Designing an antibody Fv against a MerR family regulator

The site on this MerR HTH family regulatory protein from Bacillales poses a mixed chemical problem. Its helices and loops expose aliphatic and aromatic side chains right beside arginines and lysines, so a binder has to cover greasy surface while leaving the charges either solvated or paired.

Target sequence: MSGDTLTIGQLAKRTGVTIRTLRYYDKIGLLLPSDYTEGGHRLYSLDDLLRLQKIQSFIFIGFSLKDIADLLESNCIEEQQLSHSIAF

Starting Fv: VH: QVQLVQSGGEVKKPGASVKVSCKASGYNFDAYNISWVRQAPGQGLEWMGWILVFKGITNYEQKFQGRVTMTTDTSTGTAYMELRSLTSDDTAVYYCARVGLILTLTEIFAVMDVWGQGTTVTVSS VL: DIQLTQSPDSLAVSLGERATINCKSSQSDLDDDDGKQDFAWYQQKPGQPPKLLIYWVSTLESGVPDRFSGSGSGTDFTLTISSLQAEDVAVYYCQQADITTFTFGGGTKVDIK

Every structure and binding effect described here is a computational prediction, not a measurement. Numbering runs sequentially along each chain rather than following an antibody scheme. Binder residues carry a VH or VL prefix, and unprefixed residues belong to the target. Each step mutates the template, meaning the best design so far.

At the start, CDR-H2 lies against Tyr24, Lys27 and Ile28, with VH Phe54 reaching Leu65, Lys66 and Ala69. CDR-H3 follows the stretch from Gly16 to Tyr25 and also contacts Gln56, Ile59, Phe60 and Leu65.

1. Predicted binding strength for VH F54V + VH K55A seems far lower than for the template. VH Phe54 had rested on Leu65, Lys66 and Ala69, while VH Lys55 hydrogen-bonded to the Ile28 backbone. The variant cannot be placed reliably, so its contacts are unknown. Valine covers less surface and alanine has no side-chain donor, so either loss could matter. The template stays.

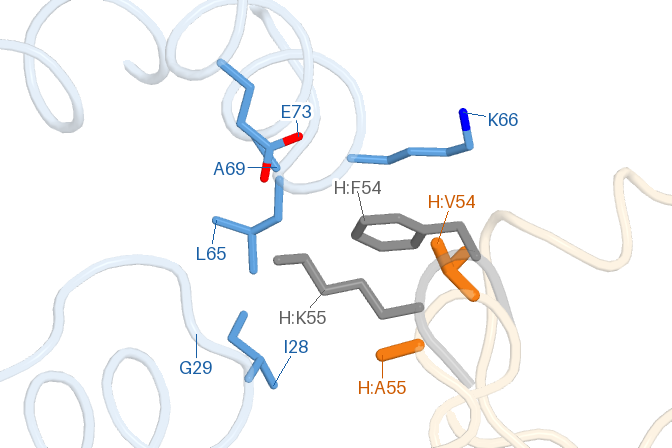
VH F54V + VH K55A near Ile28, Leu65, Lys66 and Ala69, with old side chains gray, new ones orange and target residues blue. Only one of the repeated predictions is pictured each time, with dashes for its possible hydrogen bonds; the text follows the consensus of the predictions, so the two can differ.

2. The VH A31S + VH L101Y + VH I108V change is predicted to hurt binding. In CDR-H3, VH Tyr101 turns glancing contacts with Tyr24 and Leu65 into packing and hydrogen-bonds to Tyr24. VH Val108 still sits against Thr21, Tyr24 and Tyr25, adding a backbone hydrogen bond to Thr21, while VH Ser31 in CDR-H1 just brushes Lys66. These apparent gains do not explain the decline, and the mutations are dropped.

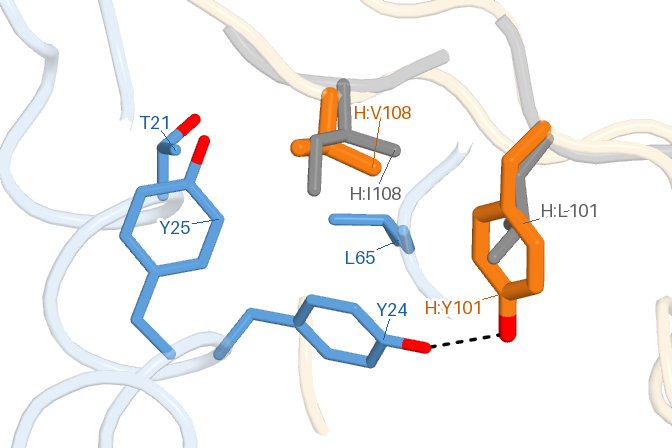
VH I108V + VH L101Y beside Thr21, Tyr24, Tyr25 and Leu65.

3. Should VH A31S + VL I99V be adopted, the target is expected to be held about equally tightly. VH position 31 makes no stable contact with either side chain. In CDR-L3, VL Val99 keeps the isoleucine's contact with Tyr24 and also meets Arg20, suggesting that a slightly smaller hydrophobe does the same job. The template is unchanged.

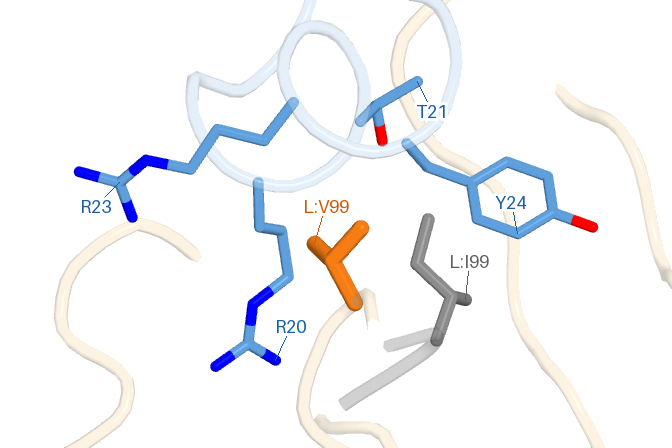
VL I99V with Arg20, Thr21, Arg23 and Tyr24.

4. The modelled grip of VH D30H + VH L52P + VH L105N is far looser than before. VH Asp30 had leaned on Lys66, VH Leu52 on Ile28, and VH Leu105 on Gln56, Ile59 and Phe60. No dependable complex emerges. Asparagine probably suits that greasy patch poorly, and proline may distort CDR-H2, but the effects cannot be separated. None is kept.

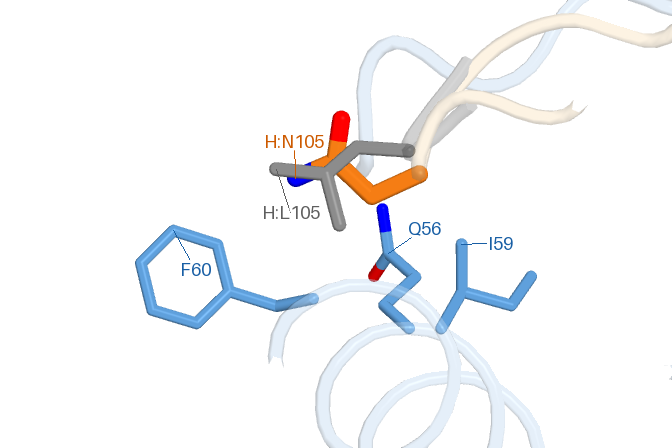
VH L105N beside Gln56, Ile59 and Phe60.

5. Swapped into the template, VH D30Y + VH F54Q + VH I108T severely impairs predicted binding. Besides altering a neighbor of Lys66, the set makes two hydrophobic contacts polar: VH Phe54 by Leu65 and Ala69, and VH Ile108 by Tyr24 and Tyr25. Poorer nonpolar burial is a plausible cause, although there is no trustworthy structure to inspect. The set is discarded.

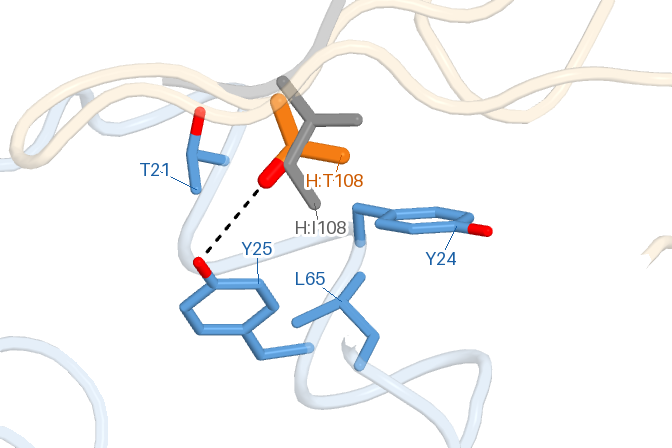
VH I108T among Thr21, Tyr24, Tyr25 and Leu65.

6. Computed binding strength for VH K55R + VL I99V seems roughly level with the template. Where lysine bonded to the Ile28 backbone, the broader guanidinium of VH Arg55 also reaches the Gly29 backbone and pairs with Glu73. VL Val99 stays on Tyr24. Elsewhere, the salt bridge from VH Glu107 to Arg20 disappears, perhaps offsetting the gain. The template stands.

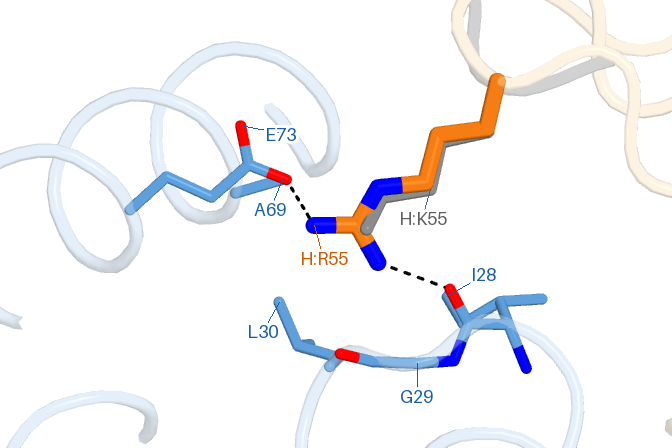
VH K55R with Ile28, Gly29 and Glu73.

7. The VH T58P + VH F109M change is expected to hurt binding badly. The backbone of VH Thr58 in CDR-H2 had hydrogen-bonded to Lys27, while VH Phe109 in CDR-H3 only grazed Arg20. The new binding geometry is uncertain. Proline restricts the backbone and removes its amide hydrogen, and the phenylalanine may have supported its own loop, so either mutation could act through shape. Both are left behind.

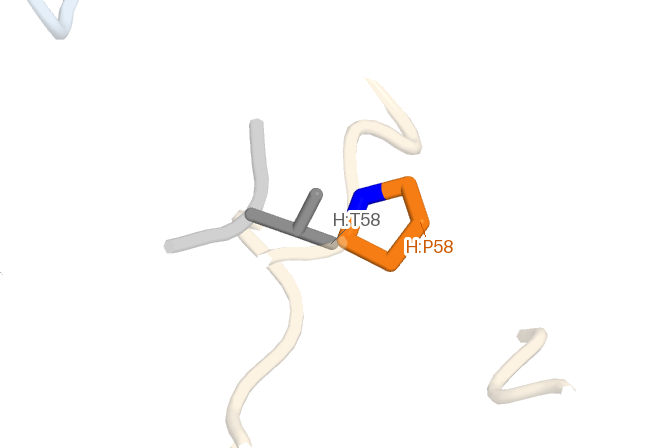
VH T58P, with no target residue close enough to be drawn.

8. Should VH F54Q + VH L105V + VL I99T be adopted, the prediction is a far weaker hold on the target. The original side chains covered nonpolar surface around Leu65, Phe60 and Tyr24, respectively. Each replacement is shorter or more polar, and the Fv finds no convincing placement. Lost hydrophobic contact is a reasonable reading, with no single mutation to blame. The template is retained.

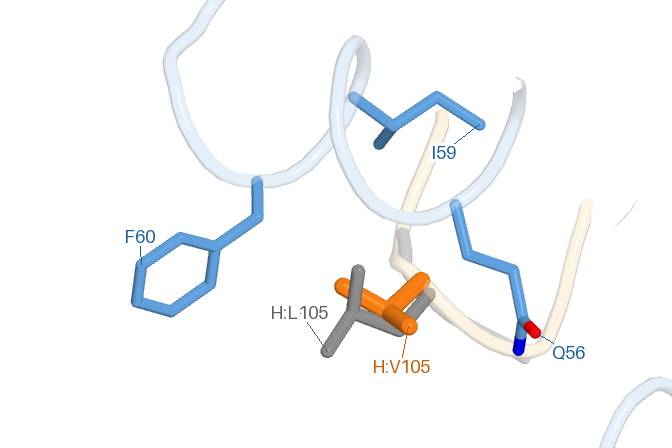
VH L105V beside Gln56, Ile59 and Phe60.

9. The predicted grip of VH L52R + VH T104R is much looser than before. VH Leu52 had nestled against Ile28, and VH Thr104 lay at the edge of Ile59. No reliable arrangement is available for the variant. Bulky cations beside those hydrophobes would probably be costly to bury, and nearby target lysines might repel them. Neither is carried forward.

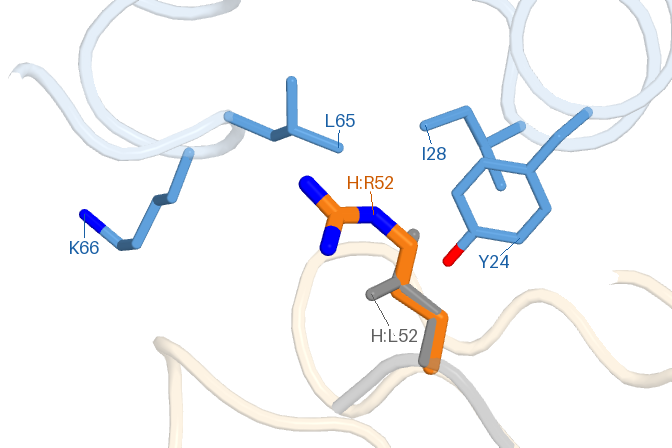
VH L52R near Tyr24, Ile28, Leu65 and Lys66.

10. Swapped into the template, VH T104D + VH T106V + VL D32N impairs computed binding. VH Val106 preserves the Gly16 contact and the backbone pairing with Thr18 while adding Val17, and VH Glu107 gains a hydrogen bond to Thr18. However, VH Asp104 brings charge to the light contact with Ile59, and VL Asn32 in CDR-L1 removes an acid near Arg20 and no longer brushes Thr18. Those electrostatic changes may outweigh the gains. The set is dropped.

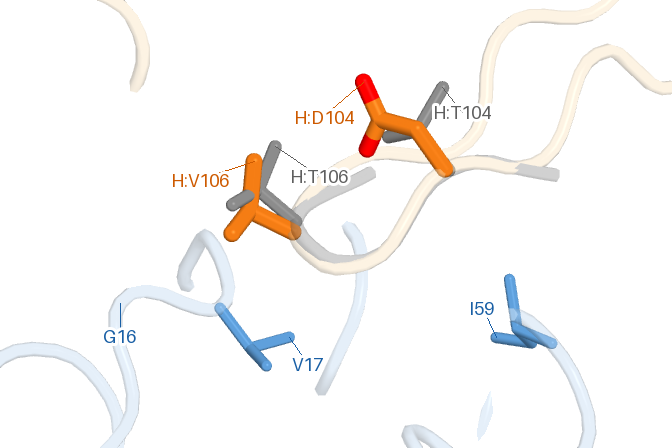
VH T106V + VH T104D with Gly16, Val17 and Ile59.

11. Modelled binding strength for VH N59D + VH F109Y + VL I99D seems lower than for the template. VH Asp59 adds a salt bridge to its existing Lys27 contact, and VH Tyr109 loses the faint touch on Arg20. VL Asp99 leaves Tyr24 to pair with Arg23, while VL Thr100 moves onto Tyr24. Salt bridges often barely repay the cost of shedding water, which may apply here. The template stays.

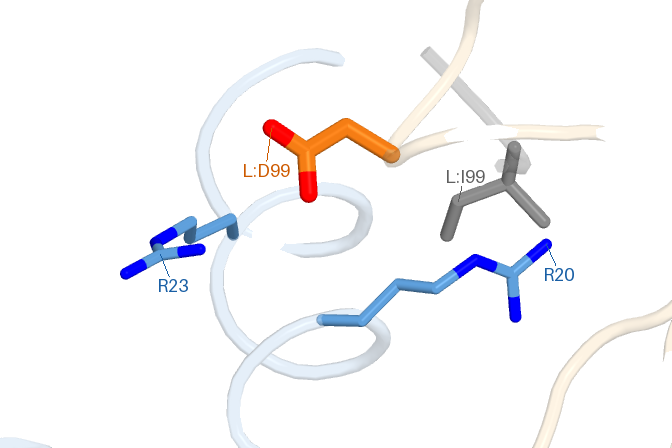
VL I99D near Arg20 and Arg23, with the old binder superimposed on the new pose.

12. The VH K55R + VH L101Y + VH A110Q change is predicted to help binding greatly. VH Arg55 again bonds to the Ile28 and Gly29 backbones and pairs with Glu73. VH Tyr101 replaces leucine's marginal contacts with packing on Leu65 and a hydrogen bond to its backbone. In CDR-H3, VH Gln110 lies against Tyr24, where alanine had no stable partner. The surroundings shift too: VL Asp38 pairs with Arg20, VL Ile99 moves from Tyr24 to Arg23, VH Trp50 leaves Tyr24, and VH Ile108 leaves Tyr25. The arginine and tyrosine each appeared earlier without a net gain, so the glutamine or the combination may be responsible, but nothing isolates either. This becomes the template.

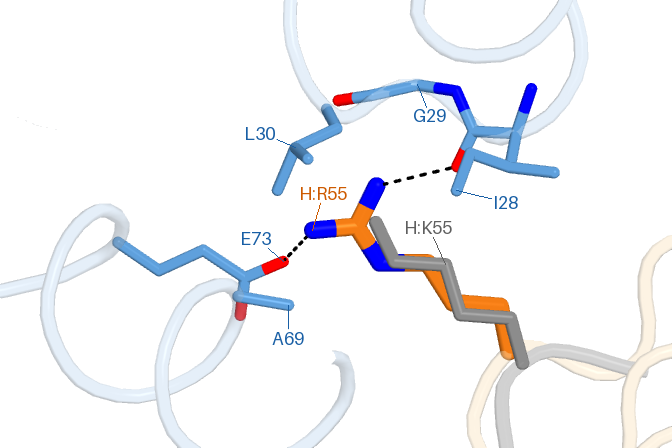
VH K55R beside Ile28, Gly29, Leu30, Ala69 and Glu73.

13. Should VH A31Y + VH Q110Y + VL D38G be adopted, the target is expected to be held more weakly. VH Tyr31 expands a slight Lys66 contact to cover Ser64, Lys66 and Asp67, hydrogen-bonding to Asp67. VH Tyr110 stays on Tyr24 and adds a hydrogen bond, and VH Trp50 returns there. VL Gly38, though, gives up the Arg20 salt bridge and may loosen CDR-L1, possibly costing more than the tyrosines supply. None is kept.

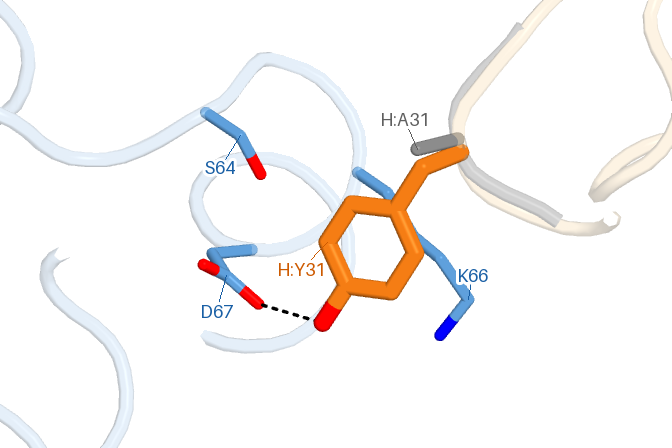
VH A31Y with Ser64, Lys66 and Asp67.

14. The modelled grip of VH N33S + VL A97V is tighter than before. VH Asn33 in CDR-H1 had skimmed Tyr24 and VL Ala97 in CDR-L3 had skimmed Arg20, yet neither replacement makes steady contact. Instead, VL Ile99 and VL Thr100 settle onto Tyr24, while VH Trp50 loses a contact with Lys27. The benefit therefore looks indirect, perhaps arising from how the loops sit. Both mutations join the template.

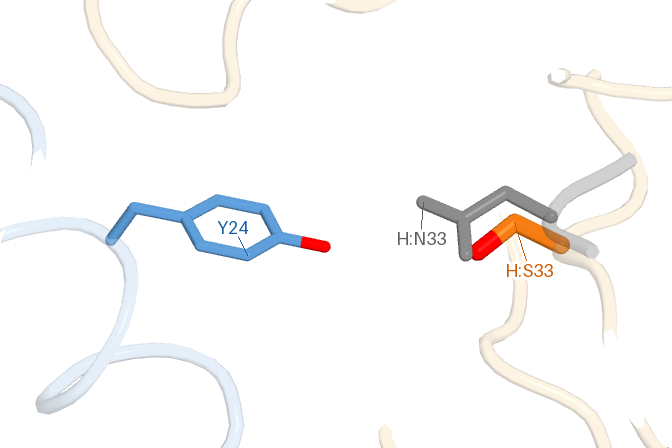
VH N33S near Tyr24.

15. Swapped into the template, VH F54Y + VL K36R + VL T100Q sharply impairs predicted binding. VH Tyr54 retains Lys66 and Ala69 but loses Leu65, and VL Gln100 retains Lys27 but loses Tyr24. In CDR-L1, VL Arg36 forms a backbone hydrogen bond to Arg20, which the lysine had only grazed. The lost nonpolar packing probably outweighs that bond. The mutations are dropped.

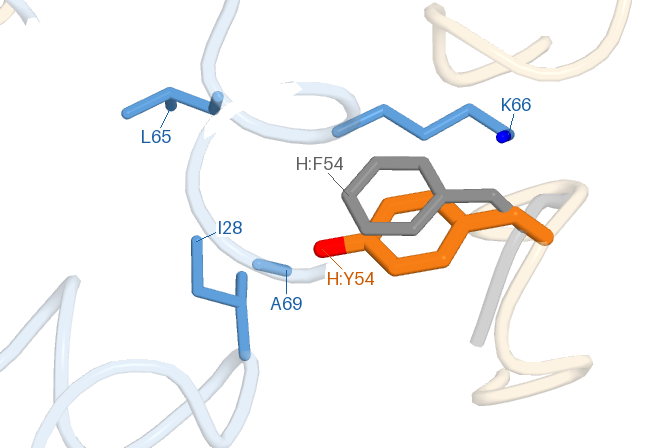
VH F54Y beside Ile28, Leu65, Lys66 and Ala69.

The best design overall is the template from step 14, carrying VH N33S + VH K55R + VH L101Y + VH A110Q + VL A97V. It is predicted to bind far better than the starting Fv, and its interface is modelled with confidence.

Final Fv: VH: QVQLVQSGGEVKKPGASVKVSCKASGYNFDAYSISWVRQAPGQGLEWMGWILVFRGITNYEQKFQGRVTMTTDTSTGTAYMELRSLTSDDTAVYYCARVGYILTLTEIFQVMDVWGQGTTVTVSS VL: DIQLTQSPDSLAVSLGERATINCKSSQSDLDDDDGKQDFAWYQQKPGQPPKLLIYWVSTLESGVPDRFSGSGSGTDFTLTISSLQAEDVAVYYCQQVDITTFTFGGGTKVDIK

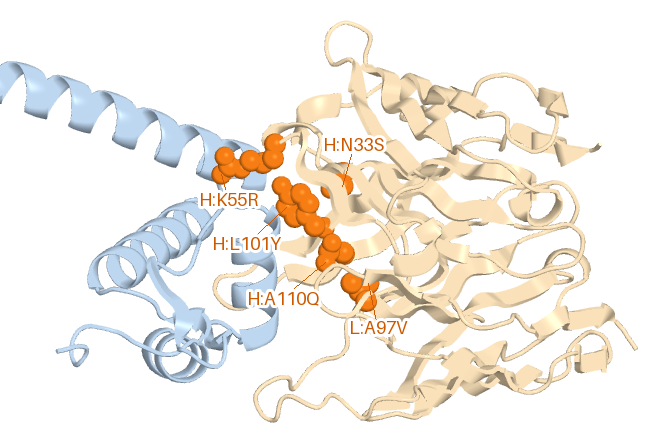
The whole final complex, with the target pale blue, the binder pale orange and side chains that differ from the start as orange spheres.

The predictions favor a hydrophobic center. VH Phe54 covers Leu65, Lys66 and Ala69, aliphatic VH Leu52 and VH Ile57 meet Ile28, and VH Leu103 and VH Leu105 cover the patch around Ile59. Tyr24 is surrounded by VH Ile108, VH Gln110, VL Ile99 and VL Thr100, with valine apparently tolerated at VL position 99 in the starting background.

Around that center, they favor hydrogen-bond donors that reach exposed target backbone, as VH Arg55 and VH Tyr101 do when combined with VH Gln110. The VH Arg55 bridge to Glu73 is absent from the final model, so it looks less dependable. They also favor keeping the backbone pairing of VH Thr106 with Thr18, and acids such as VH Glu107 near Arg20. Serine at VH position 33 and valine at VL position 97 are favored as a pair.

They disfavor polar or shortened replacements for the main VH hydrophobes, prolines in CDR-H2, and removing acids near Arg20. Every variant that altered VH Leu52, VH Phe54 or VH Leu105 fared far worse, although always in company with other mutations. Extra hydrogen bonds or salt bridges are no guarantee of better predicted binding here, especially when they come at the expense of nonpolar packing.